Trials of a minibinder against the At2g35280-like TPR domain-containing protein from Brassica

Target sequence: MKFCLRYGNREAHYIEGVKHLFALHDRTKGMRHLKISATKNYKRGKYLYAILKLLAGDHVEGMNLLDVHKWRSNTYVVDKLWNQVKRSLHEVPIIKNSFYCTNMILIMPPRACELNKLENRCSKCFYYKEMARFMELVHRG

Starting binder sequence: MSEKEKKIVKEMNKVVDQAYKFVEKNEKEAERMGKSGEMPKKEAKKTLNNGKMAKKVLEDIKEEGEYSKAQQATLEERLRFFKS

All structures here come from models, and all effects on binding are predicted from those models rather than measured.

1. Q: Leu58, in the binder's second helix, rests against the target's Ile105. Is predicted binding better after p.Leu58Asn, or not? A: Not. It's far worse, and the starting design remains the running best. The variant cannot be placed on the target with confidence. A polar amide is probably a poor substitute for leucine beside the hydrophobic Ile105.

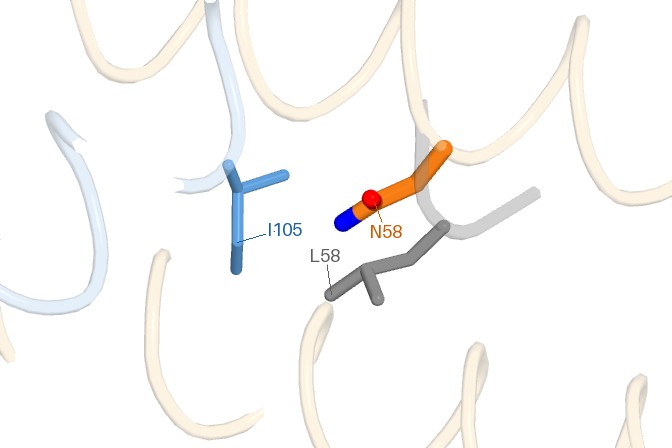
The p.Leu58Asn edit beside target Ile105, with the old side chain gray, the new one orange and target residues blue. Throughout, dashed lines are the polar contacts of just the one model drawn; the description keeps to bonds found in a majority of the models.

2. Q: Binder Ala30, in the first helix, touches target Phe99. In the second, Asn50 hydrogen-bonds to target Asn103 and joins Met53 against target Leu106. Is the p.Ala30Ile, p.Asn50Gly, p.Met53Gln variant predicted to bind less well than the running best? A: Yes, less well, so it is dropped. No reliable pose emerges. Glycine cannot make asparagine's side-chain hydrogen bond and tends to loosen helices, but any of the edits could be responsible.

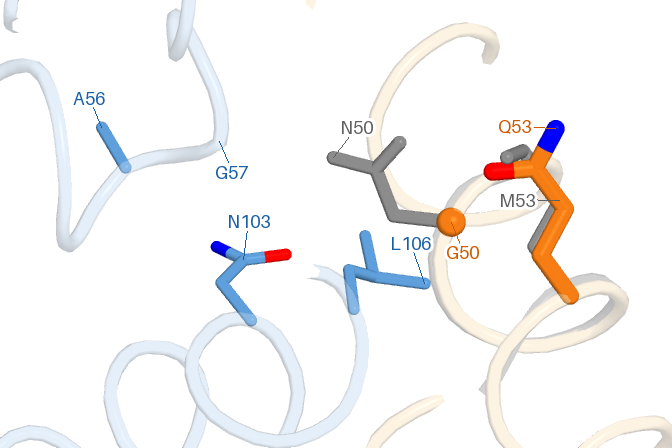
The p.Asn50Gly and p.Met53Gln edits near target Asn103 and Leu106, with the variant laid onto the earlier design's pose.

3. Q: Arg80, in the binder's third helix, forms a salt bridge with target Glu136. I only have budget for variants predicted to improve binding. Does p.Arg80His qualify? A: It doesn't; predicted binding is about flat, and the running best stands. His80 finds no lasting partner, and binder Met53 loses touch with target Leu106. The salt bridge seems to contribute little.

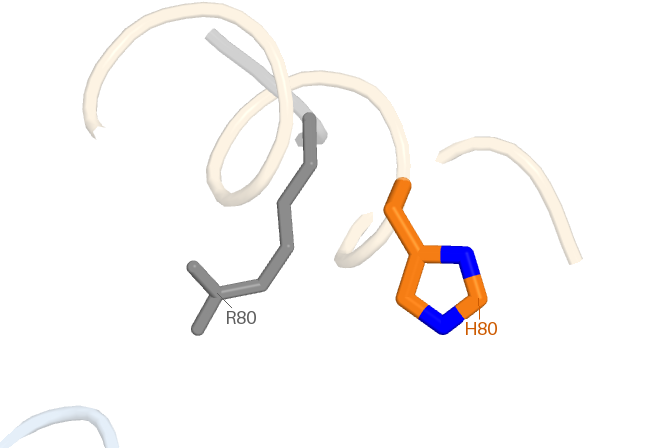
The p.Arg80His edit, with the old binder laid onto the new pose and no target residue near enough to draw.

4. Q: In the binder's third helix, Glu77 lies near the like-charged target Glu136, Leu79 has no regular contact, and Phe81 sits against target Cys101, Met135 and His139. If p.Glu77Ile, p.Leu79Ala and p.Phe81Tyr were made, would predicted binding suffer? A: Yes, it would, and none is kept. The pose becomes uncertain. Tyrosine's hydroxyl may be awkward in a largely hydrophobic site, or losing Leu79 may weaken the binder's fold.

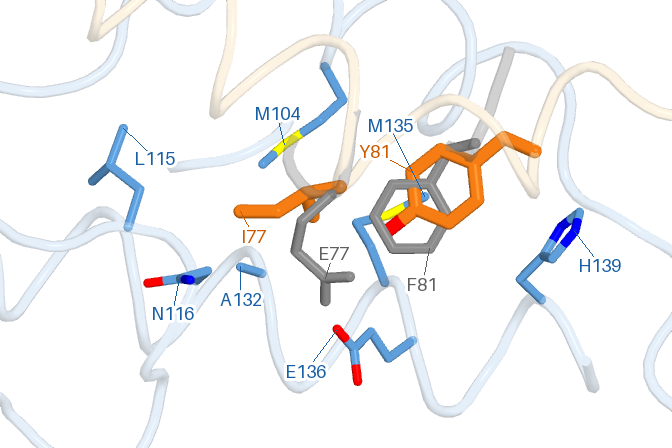
The p.Phe81Tyr and p.Glu77Ile edits near target Met104, Ala132, Met135, Glu136 and His139.

5. Q: Ala54, in the binder's second helix, touches target Ile105. Tell me whether p.Ala54Phe leaves predicted binding better or worse than that of the running best. A: Far worse, so alanine stays. The model finds no convincing placement. The helix probably runs so close to the target here that an aromatic ring has no room.

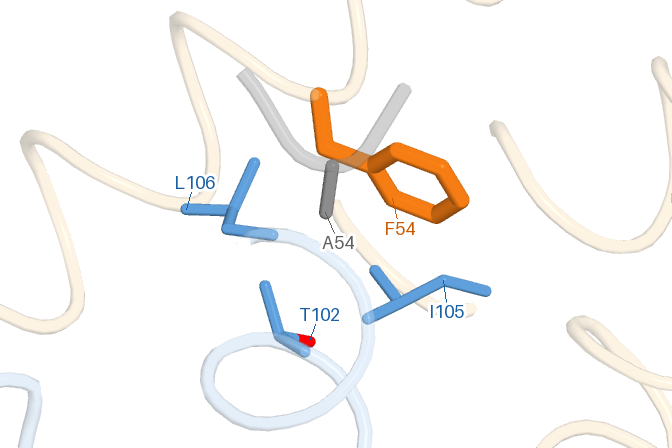
The p.Ala54Phe edit beside target Thr102, Ile105 and Leu106.

6. Q: Binder Ala30 lies against the ring of target Phe99. Is predicted binding better after p.Ala30Tyr, or not? A: Not. It's worse, and the edit is discarded. Aromatic rings can stack, but no dependable pose shows that happening here. Tyrosine may simply be too large for the space.

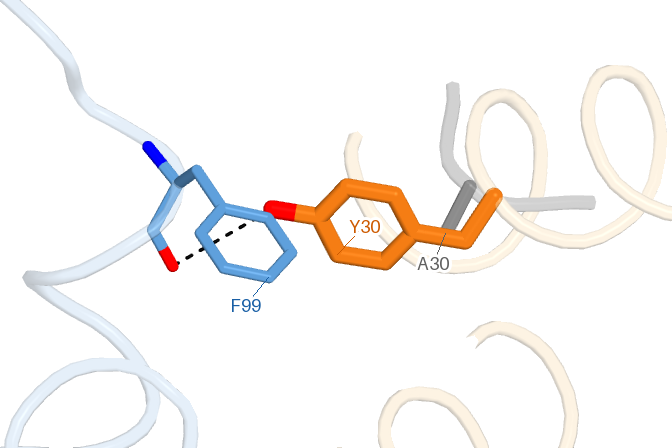
The p.Ala30Tyr edit beside target Phe99.

7. Q: Binder Thr47, in the second helix, touches target Phe99, and Asn50 contacts target Asn103 and Leu106. Binder Arg78, in the third helix, leans on target Tyr128. Is the p.Thr47Arg, p.Asn50Asp, p.Arg78Met variant predicted to bind less well than the running best? A: No, it is predicted to bind far better and becomes the running best, with all its edits. Met78 keeps Tyr128 and adds target Met104, Ile105 and Met108, a hydrophobic patch that plausibly prefers an uncharged side chain. Arg47 still touches Phe99, though near the like-charged target Arg27, while Asp50 keeps Leu106 but loses the bond to Asn103. Met78 is a likely contributor, but it is not tested alone.

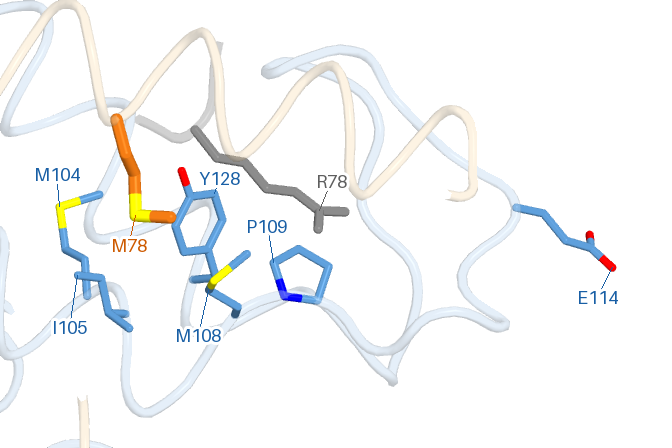
The p.Arg78Met edit among target Met104, Ile105, Met108 and Tyr128.

8. Q: Binder Ala30 still touches target Phe99. On a budget that covers only predicted improvements, does p.Ala30Val qualify? A: It doesn't; predicted binding is roughly level, so alanine stays. Val30 holds no consistent contact, and binder Asn26 loses hydrogen bonds to target Thr102 and the Ser98 backbone. Binder Phe81 gains a backbone hydrogen bond to target Lys96. Position 30 appears to tolerate a little extra bulk without profiting from it.

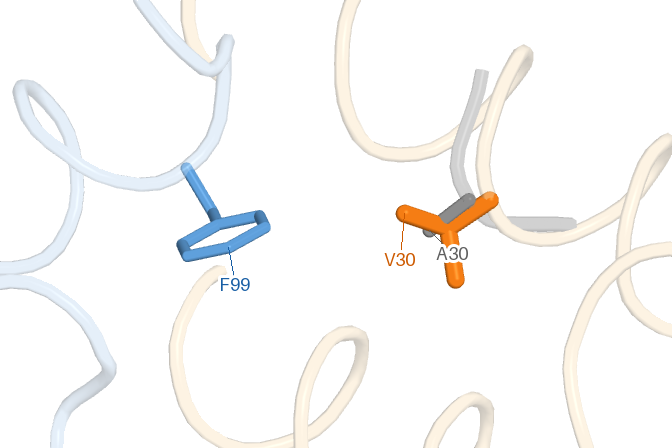
The p.Ala30Val edit beside target Phe99.

9. Q: Binder Glu29, Glu64 and Ala73, one in each helix, touch target Phe99, Arg111 and Asn116 respectively. If p.Glu29Gln, p.Glu64Thr and p.Ala73Arg were made, would predicted binding suffer? A: Yes, badly, and the running best is unchanged. Gln29 keeps Phe99 and hydrogen-bonds to target Ser98, but Thr64 only grazes Arg111 and Arg73 only brushes target Tyr128. Binder Phe22 also loses contact with Ser98. Removing a negative charge beside Arg111 may hurt, though the contacts do not clearly explain so large a drop.

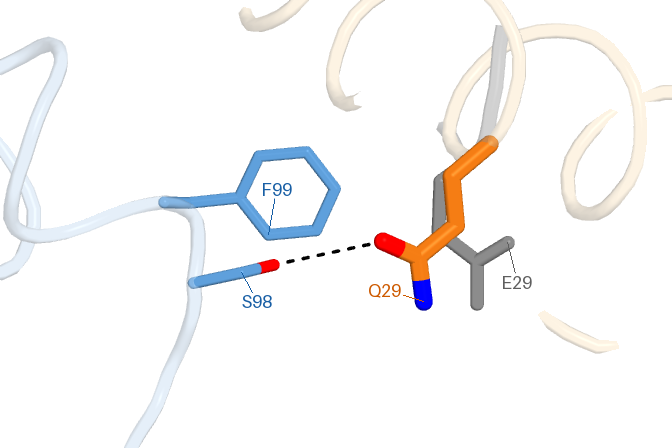
The p.Glu29Gln edit beside target Ser98 and Phe99.

10. Q: Binder Gly51, in the second helix, grazes target Thr102. Binder Leu75, in the third, rests on target Met108, and the terminal Ser84 touches target His139. Tell me whether p.Gly51His, p.Leu75Phe and p.Ser84Gln leave predicted binding better or worse. A: Far worse, and all are discarded. No trustworthy pose is found. Every edit adds bulk, so crowding at position 51 or 75 is a reasonable guess.

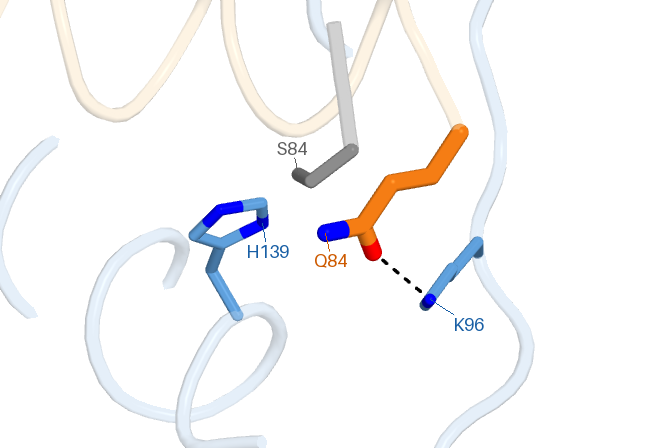
The p.Ser84Gln edit near target Lys96 and His139.

11. Q: Binder Val57, in the second helix, touches target Ile105, and the binder's loop residue Glu66 forms a salt bridge with target Arg111. Binder Met78 contacts target Met104, Ile105, Met108 and Tyr128. Is predicted binding better after p.Val57Pro, p.Glu66Arg and p.Met78Trp, or not? A: Not. It's far worse, with no credible pose, so the running best holds. Each edit is suspect: proline disrupts helices, arginine would repel Arg111, and tryptophan may overfill the patch.

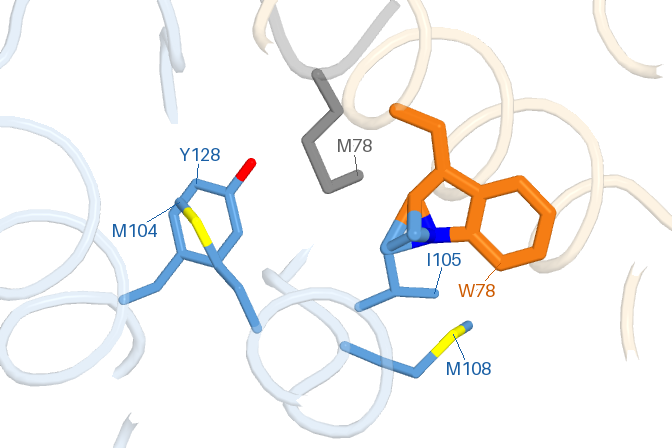
The p.Met78Trp edit among target Met104, Ile105, Met108 and Tyr128.

12. Q: Binder Asp50 lies against target Leu106. Is the p.Asp50Asn variant predicted to bind less well than the running best? A: No, it is predicted to bind better and becomes the running best. The restored Asn50 hydrogen-bonds to target Asn103 and touches target Phe99 and Leu106. Binder Lys46 regains a salt bridge with target Asp58, and binder Met53 returns to Leu106, although binder Asn26, Ala30 and Met39 lose Phe99. A neutral amide, able to donate a hydrogen bond, probably suits this spot better than a carboxylate. Trial 7 thus seems to have gained despite Asp50.

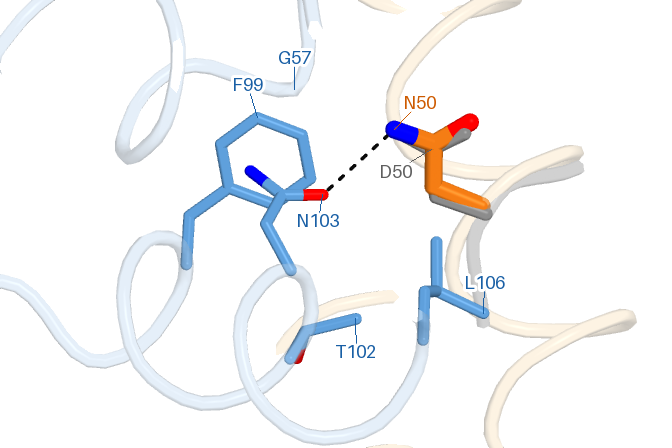
The p.Asp50Asn edit near target Phe99, Thr102, Asn103 and Leu106.

13. Q: Binder Glu64 grazes target Arg111, while Ala70 and Leu75, in the third helix, touch target Cys113 and Met108 respectively. I can only pay for predicted gains. Does the combination of p.Glu64Asp, p.Ala70Thr and p.Leu75Lys qualify? A: It doesn't; predicted binding falls sharply, and nothing is carried forward. The placement is unreliable. Lysine would put a charge against the hydrophobic Met108, a plausible cost that cannot be separated from the other edits.

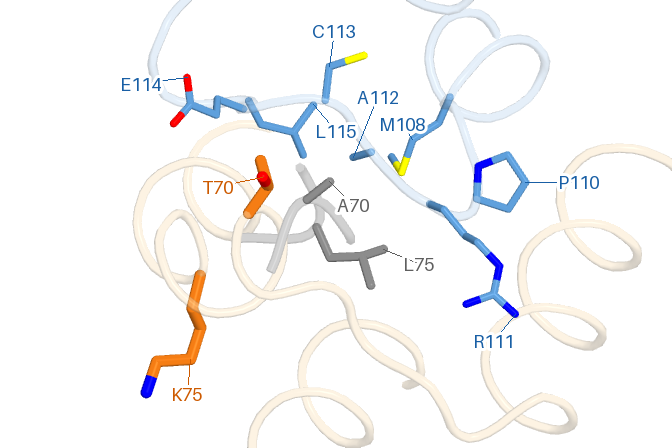
The p.Ala70Thr and p.Leu75Lys edits near target Met108, Arg111, Cys113 and Leu115.

14. Q: Binder Asn26, in the first helix, hydrogen-bonds to target Ser98 and Thr102. In the third, Thr74 touches target Met108, Pro109 and Tyr128, and Met78 contacts target Met104, Ile105, Met108 and Tyr128. If p.Asn26Asp, p.Thr74Ala and p.Met78Ile were made, would predicted binding suffer? A: No, it would actually improve, and this variant is the new running best. Asp26 gives up Thr102 but hydrogen-bonds to Ser98 and the backbone of target Phe99. Ala74 and Ile78 keep their predecessors' partners, and the Ala74 backbone adds a hydrogen bond to Tyr128. Binder Phe22, Phe81 and Phe82 pick up target Cys101, Ala132 and Tyr100 respectively. The smaller alanine may let the helix settle closer, but no single edit can be credited.

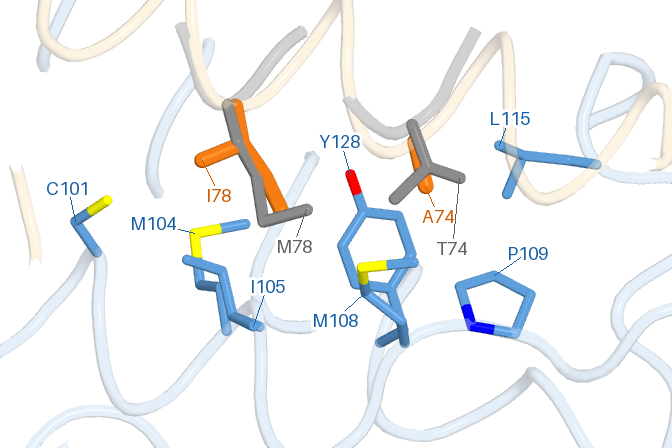
The p.Met78Ile and p.Thr74Ala edits among target Met104, Ile105, Met108, Pro109 and Tyr128.

15. Q: Binder Ala54 touches target Ile105 and Leu106. In the third helix, Gln71 skims target Met108, Pro109 and Arg111, and Leu75 rests on Met108. Tell me whether p.Ala54Tyr, p.Gln71Ile and p.Leu75Tyr leave predicted binding better or worse. A: Far worse, so none is adopted. The model cannot settle on a pose. Since phenylalanine alone at position 54 has a similar effect, crowding by Tyr54 could be enough to explain it.

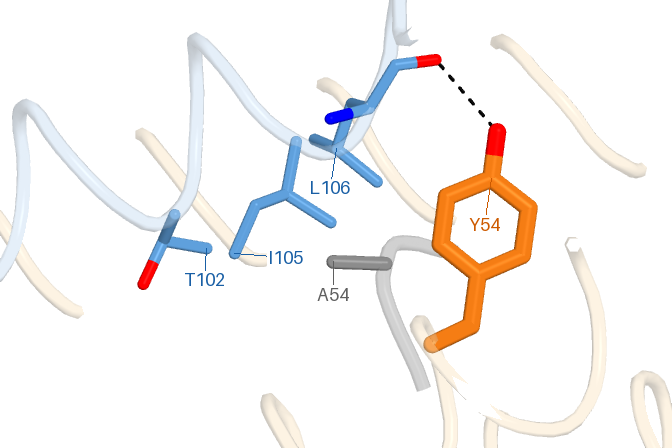
The p.Ala54Tyr edit beside target Thr102, Ile105 and Leu106.

16. Q: Binder Gln71 skims target Met108, Pro109 and Arg111, and Leu75 touches Met108. Phe82, late in the binder's third helix, nestles among target Tyr100, Cys101, Met104 and Met135. Is predicted binding better after p.Gln71Leu, p.Leu75Lys and p.Phe82His, or not? A: Not. It's far worse, the pose is doubtful, and the running best stays. Lys75 and His82 both bring polar groups to hydrophobic surfaces, and either might be at fault.

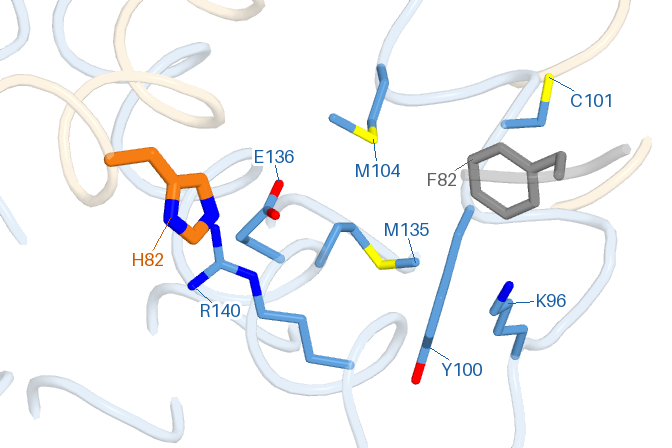
The p.Phe82His edit near target Tyr100, Cys101, Met104 and Met135, with the variant laid onto the earlier design's pose.

17. Q: Binder Val23, in the first helix, grazes target Thr102 and Ile105. Binder Glu77 hydrogen-bonds to target Tyr128 near Glu136, and binder Phe82 contacts target Tyr100, Cys101, Met104 and Met135. Is the p.Val23Leu, p.Glu77Lys, p.Phe82Ile variant predicted to bind less well than the running best? A: No, about as well, so it does not take over. Leu23 sits more fully against Thr102 and Ile105, and Lys77 trades the Tyr128 bond for a salt bridge with Glu136. Ile82 keeps only Cys101, and binder Asp26 loses target Phe99. Gains and losses may cancel.

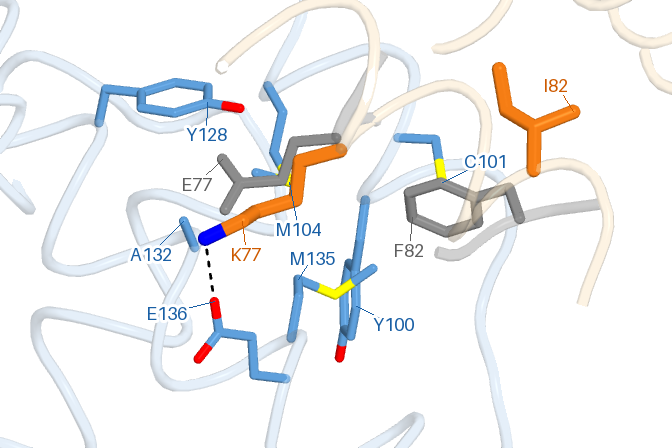
The p.Phe82Ile and p.Glu77Lys edits near target Tyr100, Cys101, Tyr128, Met135 and Glu136.

18. Q: Binder Asn50 hydrogen-bonds to target Asn103 and touches target Leu106. Binder Ala54 meets target Ile105 and Leu106, and binder Ala73 meets target Leu115. With funds only for predicted improvements, does the p.Asn50Leu, p.Ala54Leu, p.Ala73Gln variant qualify? A: It doesn't; predicted binding drops steeply, and the edits are discarded. Leu50 touches only target Phe99, and Gln73 merely brushes target Asn116, Lys117 and Leu118. Leu54 adds target Thr102, yet binder Phe22 and Asp26 lose target Cys101 and Phe99 respectively. The missing Asn103 bond and the bulk at position 54 are both plausible causes.

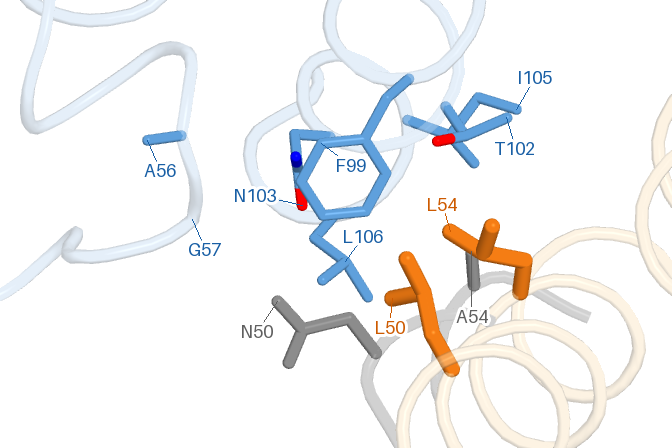
The p.Asn50Leu and p.Ala54Leu edits near target Phe99, Thr102, Asn103, Ile105 and Leu106.

The best design overall comes from trial 14 and carries p.Asn26Asp, p.Thr47Arg, p.Thr74Ala and p.Arg78Ile. It is predicted to bind far better than the starting design, and its interface is modelled with confidence.

Final binder sequence: MSEKEKKIVKEMNKVVDQAYKFVEKDEKEAERMGKSGEMPKKEAKKRLNNGKMAKKVLEDIKEEGEYSKAQQAALEEILRFFKS

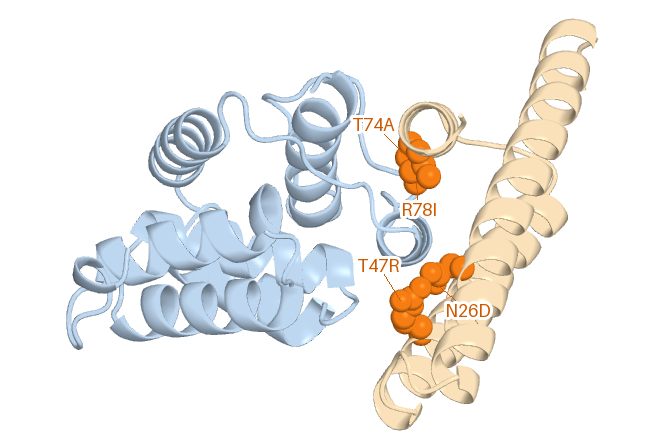
The whole final complex, with the target pale blue, the binder pale orange and side chains that differ from the start as orange spheres.

The predictions favor a binder that covers the target's hydrophobic Met104, Ile105, Leu106 and Met108 with closely fitting nonpolar side chains. That means binder Leu58 against Ile105, a small Ala54 beside it, and methionine or isoleucine at binder position 78, reaching to target Tyr128. Binder Ala74, Leu75, Phe81 and Phe82 extend the cover from target Pro109 to Met135, though their support comes only from contacts and combined edits.

Among polar contacts, the predictions most clearly favor binder Asn50 paired with target Asn103. Binder Asp26 by target Ser98 and Phe99, and binder Glu66 by target Arg111, also fit, while binder Arg80's salt bridge appears dispensable. The predictions argue against bulk at binder position 54, a large ring at 30, a polar side chain at 58 and a negative charge at 50. Every variant replacing binder Leu75 is also predicted to bind far worse, although each carries other edits too.